Editing a nanobody against an archaeal peptidyl-tRNA hydrolase

The starting design was a 123-residue nanobody that met its target, an archaeal peptidyl-tRNA hydrolase, mainly through the CDR1 and CDR3 loops. All structures and binding outcomes described here were computed rather than measured.

Target sequence: MYEQVIIIRNDLKMGKGKIAAQASHAAIQAFLHAEKICPDVVKKWMNEGQKKVVLKVNSESELLEVFKNANIEGLPVGLIRDAGRTQIASGTLTAVGIGPEKEEKISKITKDLKLL

Starting nanobody: QVQLQESGGGLVQAGGSLRLSCAASERFVVFPSMGWFRQAPGREREFLAQISWSGDNIYYAESVKDRTTISRDNAKNTVYLEMNNLNADDTGIYFCAASFLLDRVRESDYDYWGQGTQVTVSS

Structure prediction before any mutation:
């Protein structure tokens, strides 16, 4: 079974609309990466109904650790920041998308994370 | 779609310097690696420099490391290339590139490419 996992910074206390927007950015960016590196996986995931799971982390360092681990595993990824008008120099990291890929491969990275 | 746009190219005198910039169109996307490549007439595109999103990991091609600086401004979503002491062999099209993955130096590891900017070094 194939899935995409979206990881949200719960500590930022984003409102419902902003969470939805950041999750959408992460989903699309990870999908675009997957289309380049594993198009057959994307096709299977699309045919299965595009399963998505949304998880949370409570810090920037926790978010980056998940991203770095997914990167090491060669998984499709998307790293998202808040690009609002009041953004200051570094931008706030808000979300990571991982996959689509086999659930087993993603679980190695995300097994200890809780649902949003 | 993410678009990368280079600027700062043009005619430069031998012994001079160039400063190129590359802006990414989508401000919410973070590219873990951004880099610069160049293509001289009749040659393959070659790697020049790469910088990580954090700025902590920087790689330079050996042939240019003495006179080249890559930097980035994450607030502007922009990466820069400075190169000093130019000579005729530096003439070519300079490309900005971005990768979904950390610390990439190979052309095949880059996912998005700019259109390129021409740099011509005259004597």
């Amino acid at each position: 079974m194939y899935e995409q996992v979206i990881i949200i910074r719960n500590d930022l206390k984003m409102g419902k609309g902003k969470i939805a927007a950041q999750a959408s950015h992460a989903a699309i960016q990870a999908f675009l990466h997957a289309e380049k590196i594993c198009p057959d996986v994307v096709k299977k995931w699309m045919n299965e109904g595009q399963k998505k799971v949304v998880l949370k982390v409570n810090s920037e360092s926790e978010l980056l650790e998940v991203f770095k681990n997914a990167n090491i595993e060669g998984l499709p990824v998307g790293l998202i920041r808040d690009a609002g008008r009041t953004q200051i120099a570094s931008g706030t990291l808000t979300a990571v998308g991982i996959g689509p890929e086999k659930e087993e491969k993603i679980s190695k990275i995300t097994k200890d994370l809780k649902l949003l | 779609q993410v678009q990368l746009q280079e600027s700062g190219g043009g005619l430069v005198q031998a012994g001079g310097s160039l400063r190129l910039s590359c802006a990414a169109s989508e401000r919410f996307v973070v590219f873990p690696s951004m880099g610069w490549f160049r293509q001289a007439p009749g040659r393959e595109r070659e790697f020049l420099a790469q910088i990580s999103w954090s700025g902590d990991n920087i790689y330079y091609a050996e042939s240019v490391k003495d006179r080249t600086t890559i930097s980035r401004d994450n607030a502007k979503n922009t990466v820069y290339l400075e190169m000093n002491n130019l000579n005729a062999d530096d003439t070519g099209i300079y490309f900005c590139a971005a990768s979904f993955l950390l610390d990439r130096v190979r052309e095949s590891d880059y996912d998005y490419w700019g259109q390129g900017t021409q740099v011509t070094v005259s004597s």

Residues are numbered sequentially along each chain, not by an antibody scheme. CDR1 lay along a target strand, with binder F28 and V30 making backbone hydrogen bonds to target R81 and L79. In CDR3, binder F100, L101 and L102 covered a helical surface formed by target Q29, H33, F67 and N71. At the margins, binder W53 met target L93 and binder D111 met target K36. Each mutant was compared with the parent sequence, meaning the best design up to that point. Every edit names a binder residue.

The first mutant was P32T + Y112N. In CDR1, P32 had rested against target F67, while Y112 in CDR3 only grazed target Q29 and L32. Once these edits were made, the predicted interaction was severely undermined. No reliable binding arrangement emerged. Losing proline's rigidity and nonpolar ring may have mattered, but the edits were not tested separately.

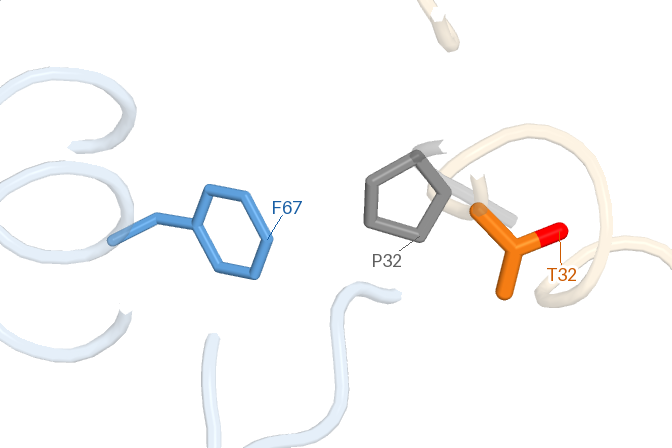
P32T laid onto the parent's pose near target F67, with the old side chain gray, the new one orange and target residues blue. Each close-up shows one of several predicted models, with close polar atoms joined by dashes; some don't hold up in repeat predictions, and the text doesn't count them.

V30T + L102H changed both loops. V30 had lain against target L79 and R81, and L102 against target F67 and N71. This variant was predicted to bind far worse, and it could not be placed with confidence. Both edits brought polar atoms into largely nonpolar contacts, so either could have been responsible.

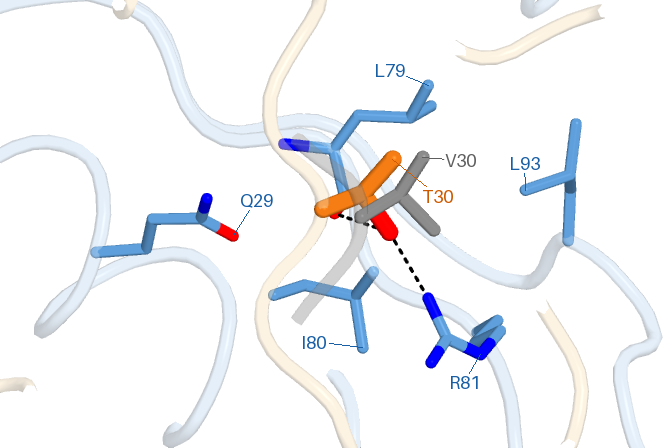
V30T with target Q29, L79, I80, R81 and L93.

D111E + Y112M altered the end of CDR3, where D111 touched target K36 and hydrogen-bonded to it through the backbone, and Y112 made only glancing contact. The modelled interface was about as stable as before. The longer E111 kept the K36 contacts and added a hydrogen bond to target H33, while M112 brushed K36. This edge seemed tolerant, although the extra bond brought no evident gain.

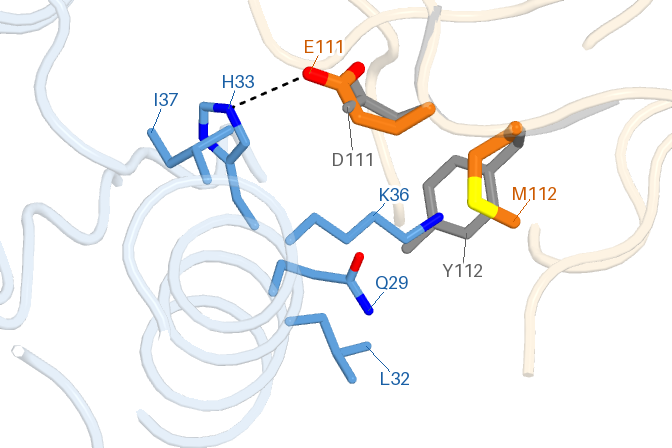
D111E and Y112M with target Q29, L32, H33, K36 and I37.

V29F + Y112F enlarged binder V29, which touched target Q29, and removed the hydroxyl from the peripheral Y112. The pair rendered the binder no more or less sticky in the prediction. F29 spread across target H25, Q29, L32 and I80, F112 had no lasting contact, and binder D111 gained a salt bridge to target K36. There was evidently room for a ring at position 29, but the added contacts did not improve the design.

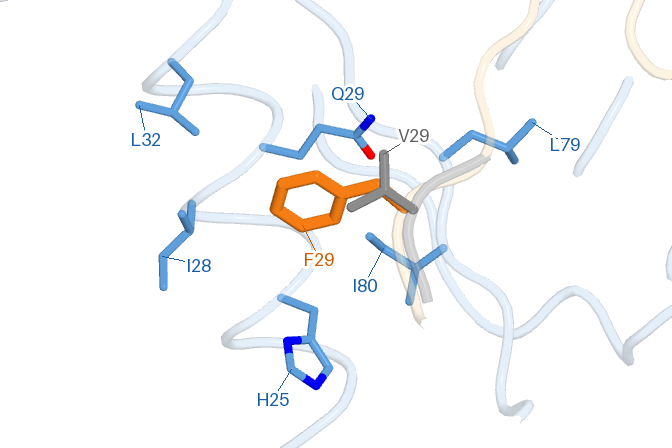
V29F with target H25, I28, Q29, L32, L79 and I80.

L101I moved the branch point of a CDR3 side chain that lay against target H33 and N71. With isoleucine in place, predicted affinity held. I101 only skimmed N71, while neighboring binder L102 picked up target K68. A small adjustment of the loop may have offset the lost contact.

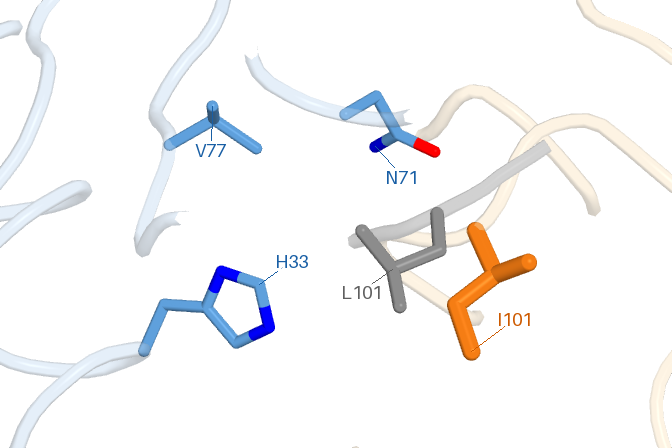
L101I with target H33, N71 and V77.

Consider next P32S + L101Q, which replaced the proline beside target F67 and the leucine beside target H33 and N71. Together they hurt predicted binding and left the nanobody's placement uncertain. Two nonpolar contacts had become polar, a plausible cost that could not be assigned to either site alone.

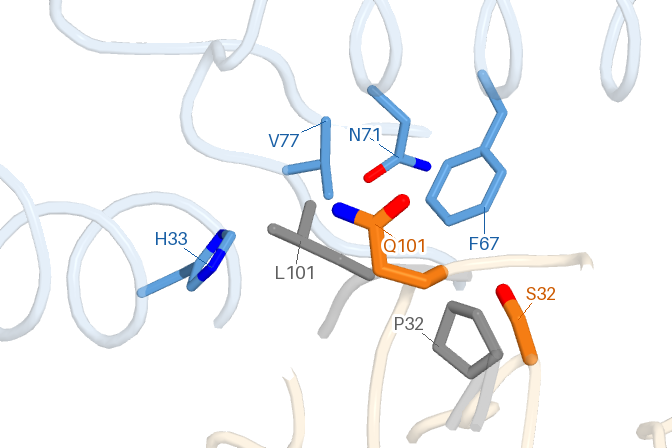
L101Q and P32S with target H33, F67, N71 and V77.

R27I removed a positive charge from CDR1. R27 had made a backbone hydrogen bond to target R81, which also put two like charges close together. After the edit, the predicted interaction was preserved as in the parent sequence. I27 kept the bond and touched target A83, suggesting that the repulsion had been a minor burden.

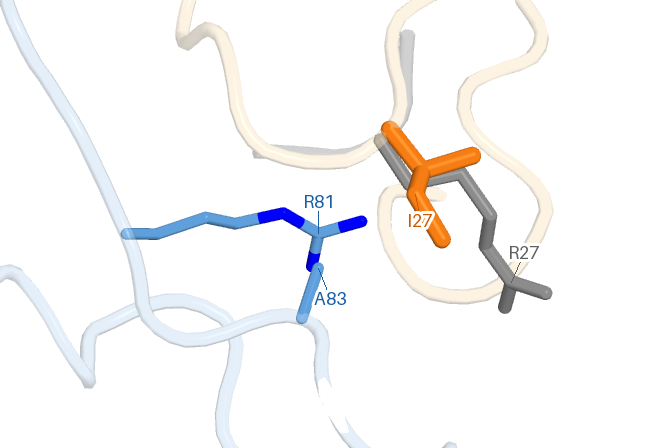
R27I with target R81 and A83.

V30I added one carbon to the valine that paired with the backbone of target L79 and sat against L79 and R81. The variant was predicted to bind worse, with no dependable docked arrangement. Since isoleucine is also nonpolar and branched, the likely problem was size: a side chain held close by strand pairing may have little spare room.

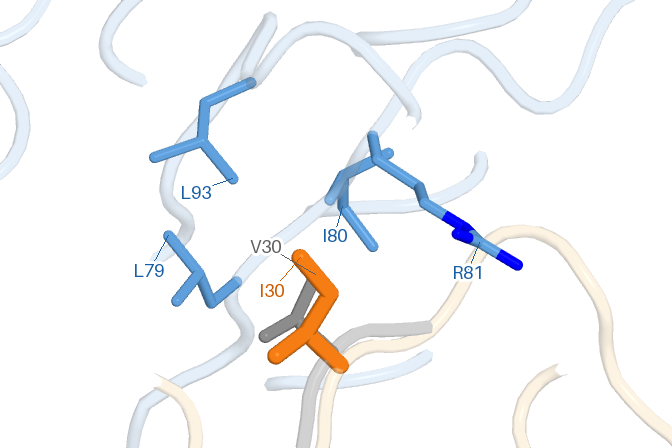
V30I with target L79, I80, R81 and L93.

V29N put an amide in place of the valine touching target Q29. The modelled interface was much less stable, and no convincing complex formed. Phenylalanine had been tolerated here alongside Y112F, so position 29 appeared to depend more on nonpolar character than on exact size.

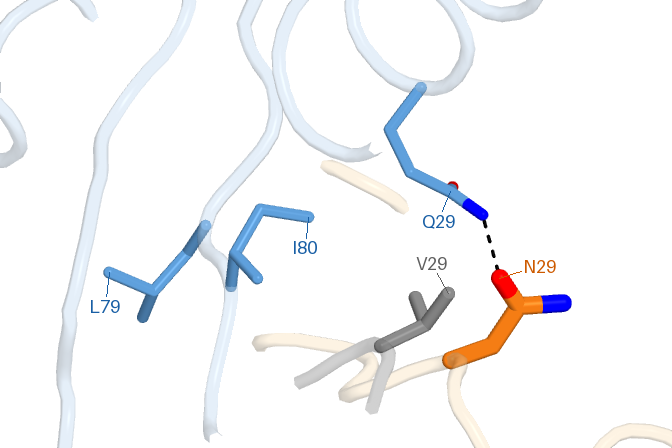
V29N with target Q29, L79 and I80.

R27Q offered a neutral, polar replacement for the arginine whose backbone bonded to target R81. It left the binder about as sticky as before in the prediction. Q27 retained that bond and added another to R81. With arginine, isoleucine and glutamine faring alike, the backbone seemed to supply the useful contact.

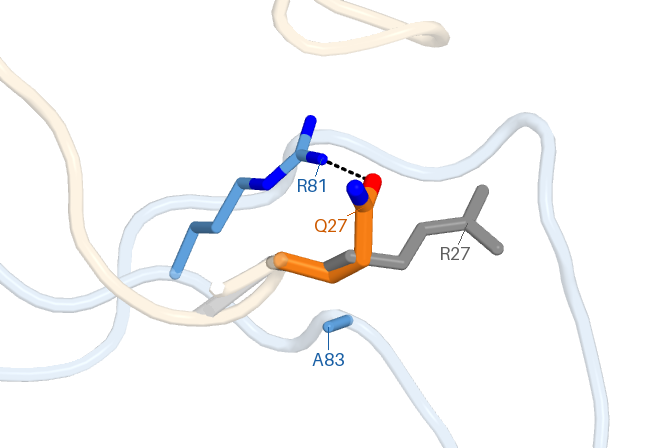
R27Q with target R81 and A83.

F100K exchanged the CDR3 ring lying against target Q29 and H33 for a flexible, charged chain. With lysine there, predicted affinity fell, and the binder found no well-defined position. Lysine probably covered this helix poorly, and its charge may have been unwelcome near target K36.

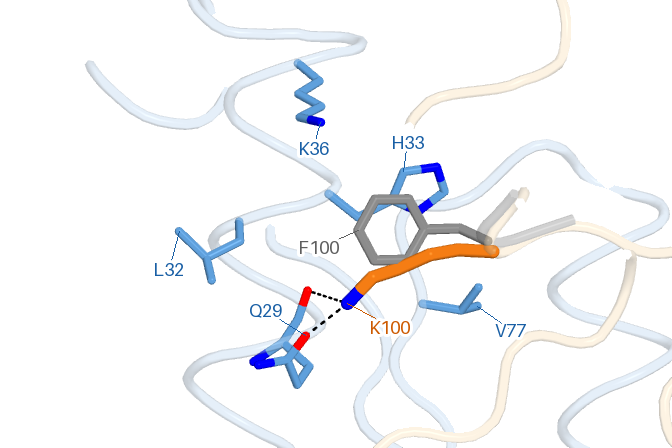
F100K with target Q29, L32, H33, K36 and V77.

The next mutant, F28D, replaced a CDR1 ring that lay against target H25 and I80 while its backbone paired with target R81. The edit hurt predicted binding, and no trustworthy complex was obtained. Aspartate might in principle attract R81, but it presumably could not replace the ring's broad nonpolar surface.

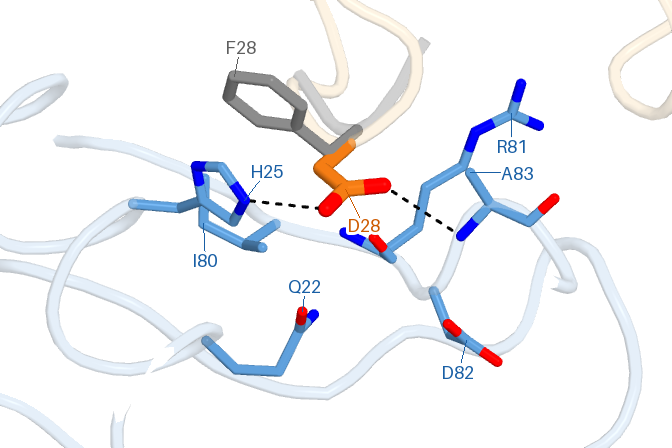
F28D with target Q22, H25, I80, R81, D82 and A83.

V29S + F100Y introduced hydroxyls at two residues that touched target Q29, with F100 also reaching target H33. Once both were present, the predicted interaction was undermined and the binder's placement became unclear. A polar residue at position 29 was suspect after V29N, but this mutant could not reveal tyrosine's own effect.

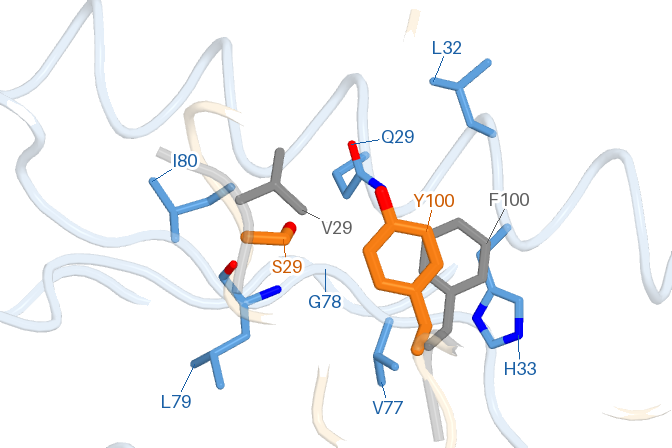
F100Y and V29S laid onto the parent's pose, with target Q29, L32, H33, V77, G78, L79 and I80.

R27F + F100L replaced the arginine beside target R81 and the ring against target Q29 and H33. This variant was predicted to bind better and became the parent sequence. F27 kept the backbone bond without the like charge, and L100 touched only H33. Elsewhere, binder V30 gained contact with target I80, L102 reached target K68 and R104 hydrogen-bonded to target N71, while D111 no longer rested against target K36. The loops may have settled more favorably, but neither edit could be credited alone.

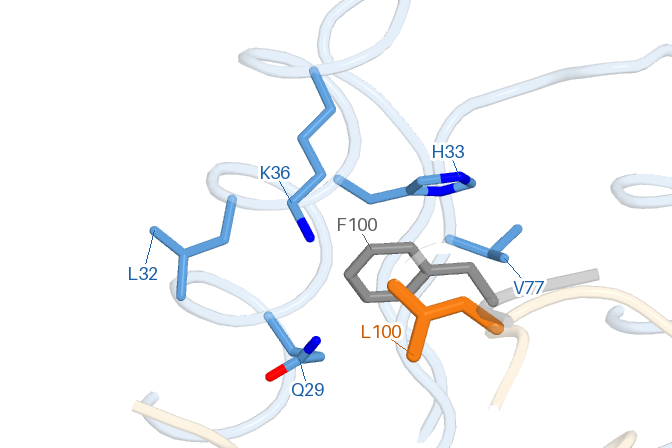
F100L with target Q29, L32, H33, K36 and V77.

F27Y + V30W was built on that new parent, in which F27 bonded to target R81 and V30 lay against target L79, I80 and R81. The modelled interface was far less stable, with no credible arrangement on the target. Crowding by tryptophan was the likelier cause, since even isoleucine had been unfavorable at position 30, although F27Y was not tested alone.

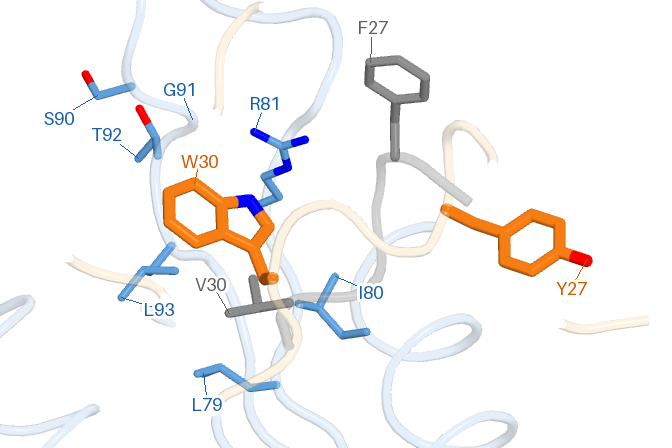
V30W and F27Y laid onto the parent's pose, with target L79, I80, R81, S90, G91, T92 and L93.

L100Y replaced the leucine touching target H33. It rendered the binder stickier in the prediction and was carried forward into the parent sequence. Y100 lay against target Q29 and H33 and hydrogen-bonded to Q29. Binder F28 also reached Q29 and D111 again rested against target K36, though the recently gained contacts with target I80 and K68 and the R104 bond were lost. A ring with a polar tip plausibly suited this partly polar helix. The result also pointed toward serine as the liability in V29S + F100Y, albeit in a different background.

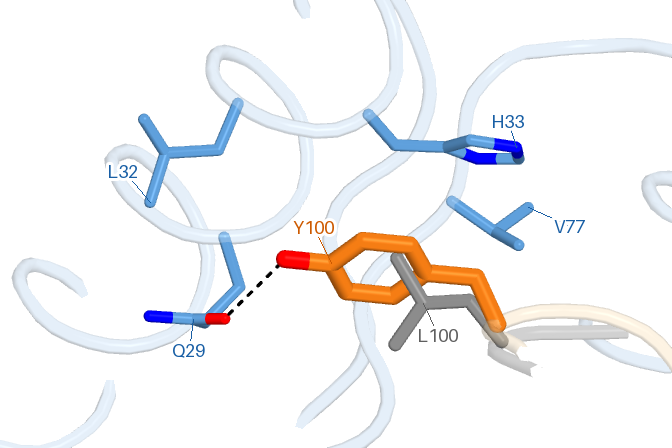
L100Y with target Q29, L32, H33 and V77.

Y100F + L101Y removed the hydroxyl from the residue bonded to target Q29 and enlarged the leucine against target H33 and N71. With this pair in the binder, predicted affinity fell. F100 touched target H33 and V77 but no longer Q29. Y101 kept leucine's partners, added target G74 and V77, and hydrogen-bonded to the backbone of target G74 and L75. These gains may not have repaid the loss at Q29, though the two edits' effects could not be separated.

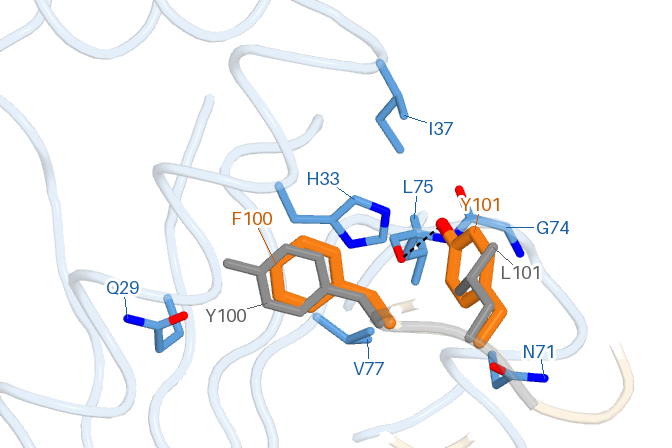
L101Y and Y100F with target Q29, H33, I37, N71, G74, L75 and V77.

Y100V shortened the side chain that spanned target Q29 and H33 and hydrogen-bonded to Q29. The change hurt predicted binding. V100 reached only H33, binder F28 lost target Q29, and binder D111 and Y112 no longer rested against target K36. Contacts with target I80 and K68 returned and Y112 bonded to Q29, apparently without compensating. Like leucine, valine probably lacked the reach and hydroxyl that made tyrosine useful.

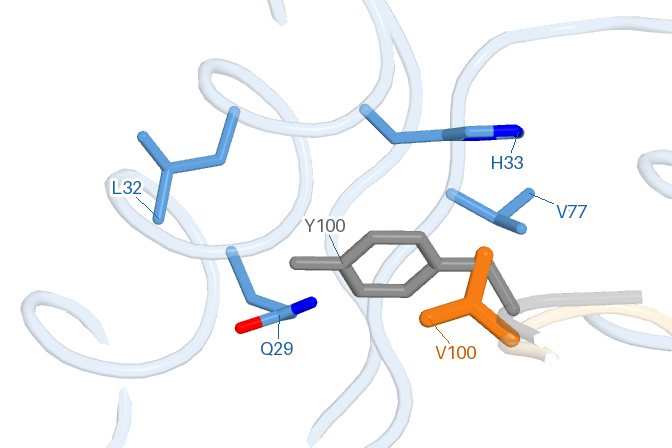
Y100V with target Q29, L32, H33 and V77.

The best design overall therefore carried R27F + F100Y relative to the start. It was predicted to bind far better than the starting nanobody, although confidence in its modelled interface was only moderate.

Final nanobody: QVQLQESGGGLVQAGGSLRLSCAASEFFVVFPSMGWFRQAPGREREFLAQISWSGDNIYYAESVKDRTTISRDNAKNTVYLEMNNLNADDTGIYFCAASYLLDRVRESDYDYWGQGTQVTVSS

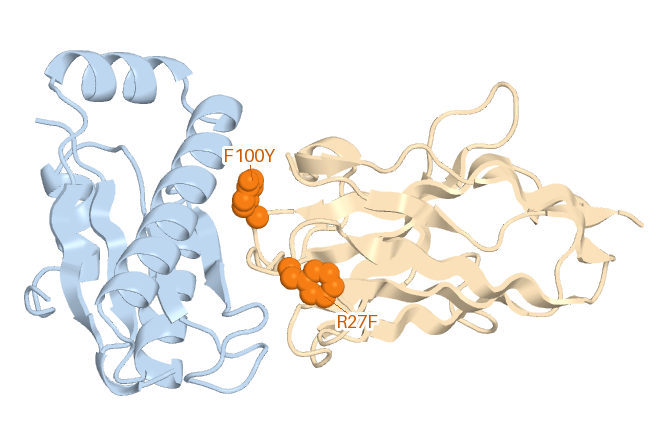
The whole final complex, with the target pale blue, the binder pale orange and the side chains that differ from the start as orange spheres.

Against this target, the predictions favored a CDR1 that paired with the strand at target L79 and R81. They favored a ring at binder position 28, a nonpolar residue at 29 and the compact valine at 30. Position 27 accepted varied side chains, and its phenylalanine was part of an improvement only in combination. Proline at 32, against target F67, seemed worth keeping, though it was only ever changed alongside another residue.

In CDR3, the predictions favored tyrosine at 100, covering target H33 and hydrogen-bonding to target Q29, followed by leucine or isoleucine at 101 and leucine at 102 near target F67 and N71. Positions 111 and 112 tolerated some change without benefit. The changes to avoid were charge at 28 or 100, small polar residues at 29, extra bulk at 30 and, less certainly, polar replacements at 30, 32, 101 and 102. Additional contacts alone did not reliably improve predicted binding.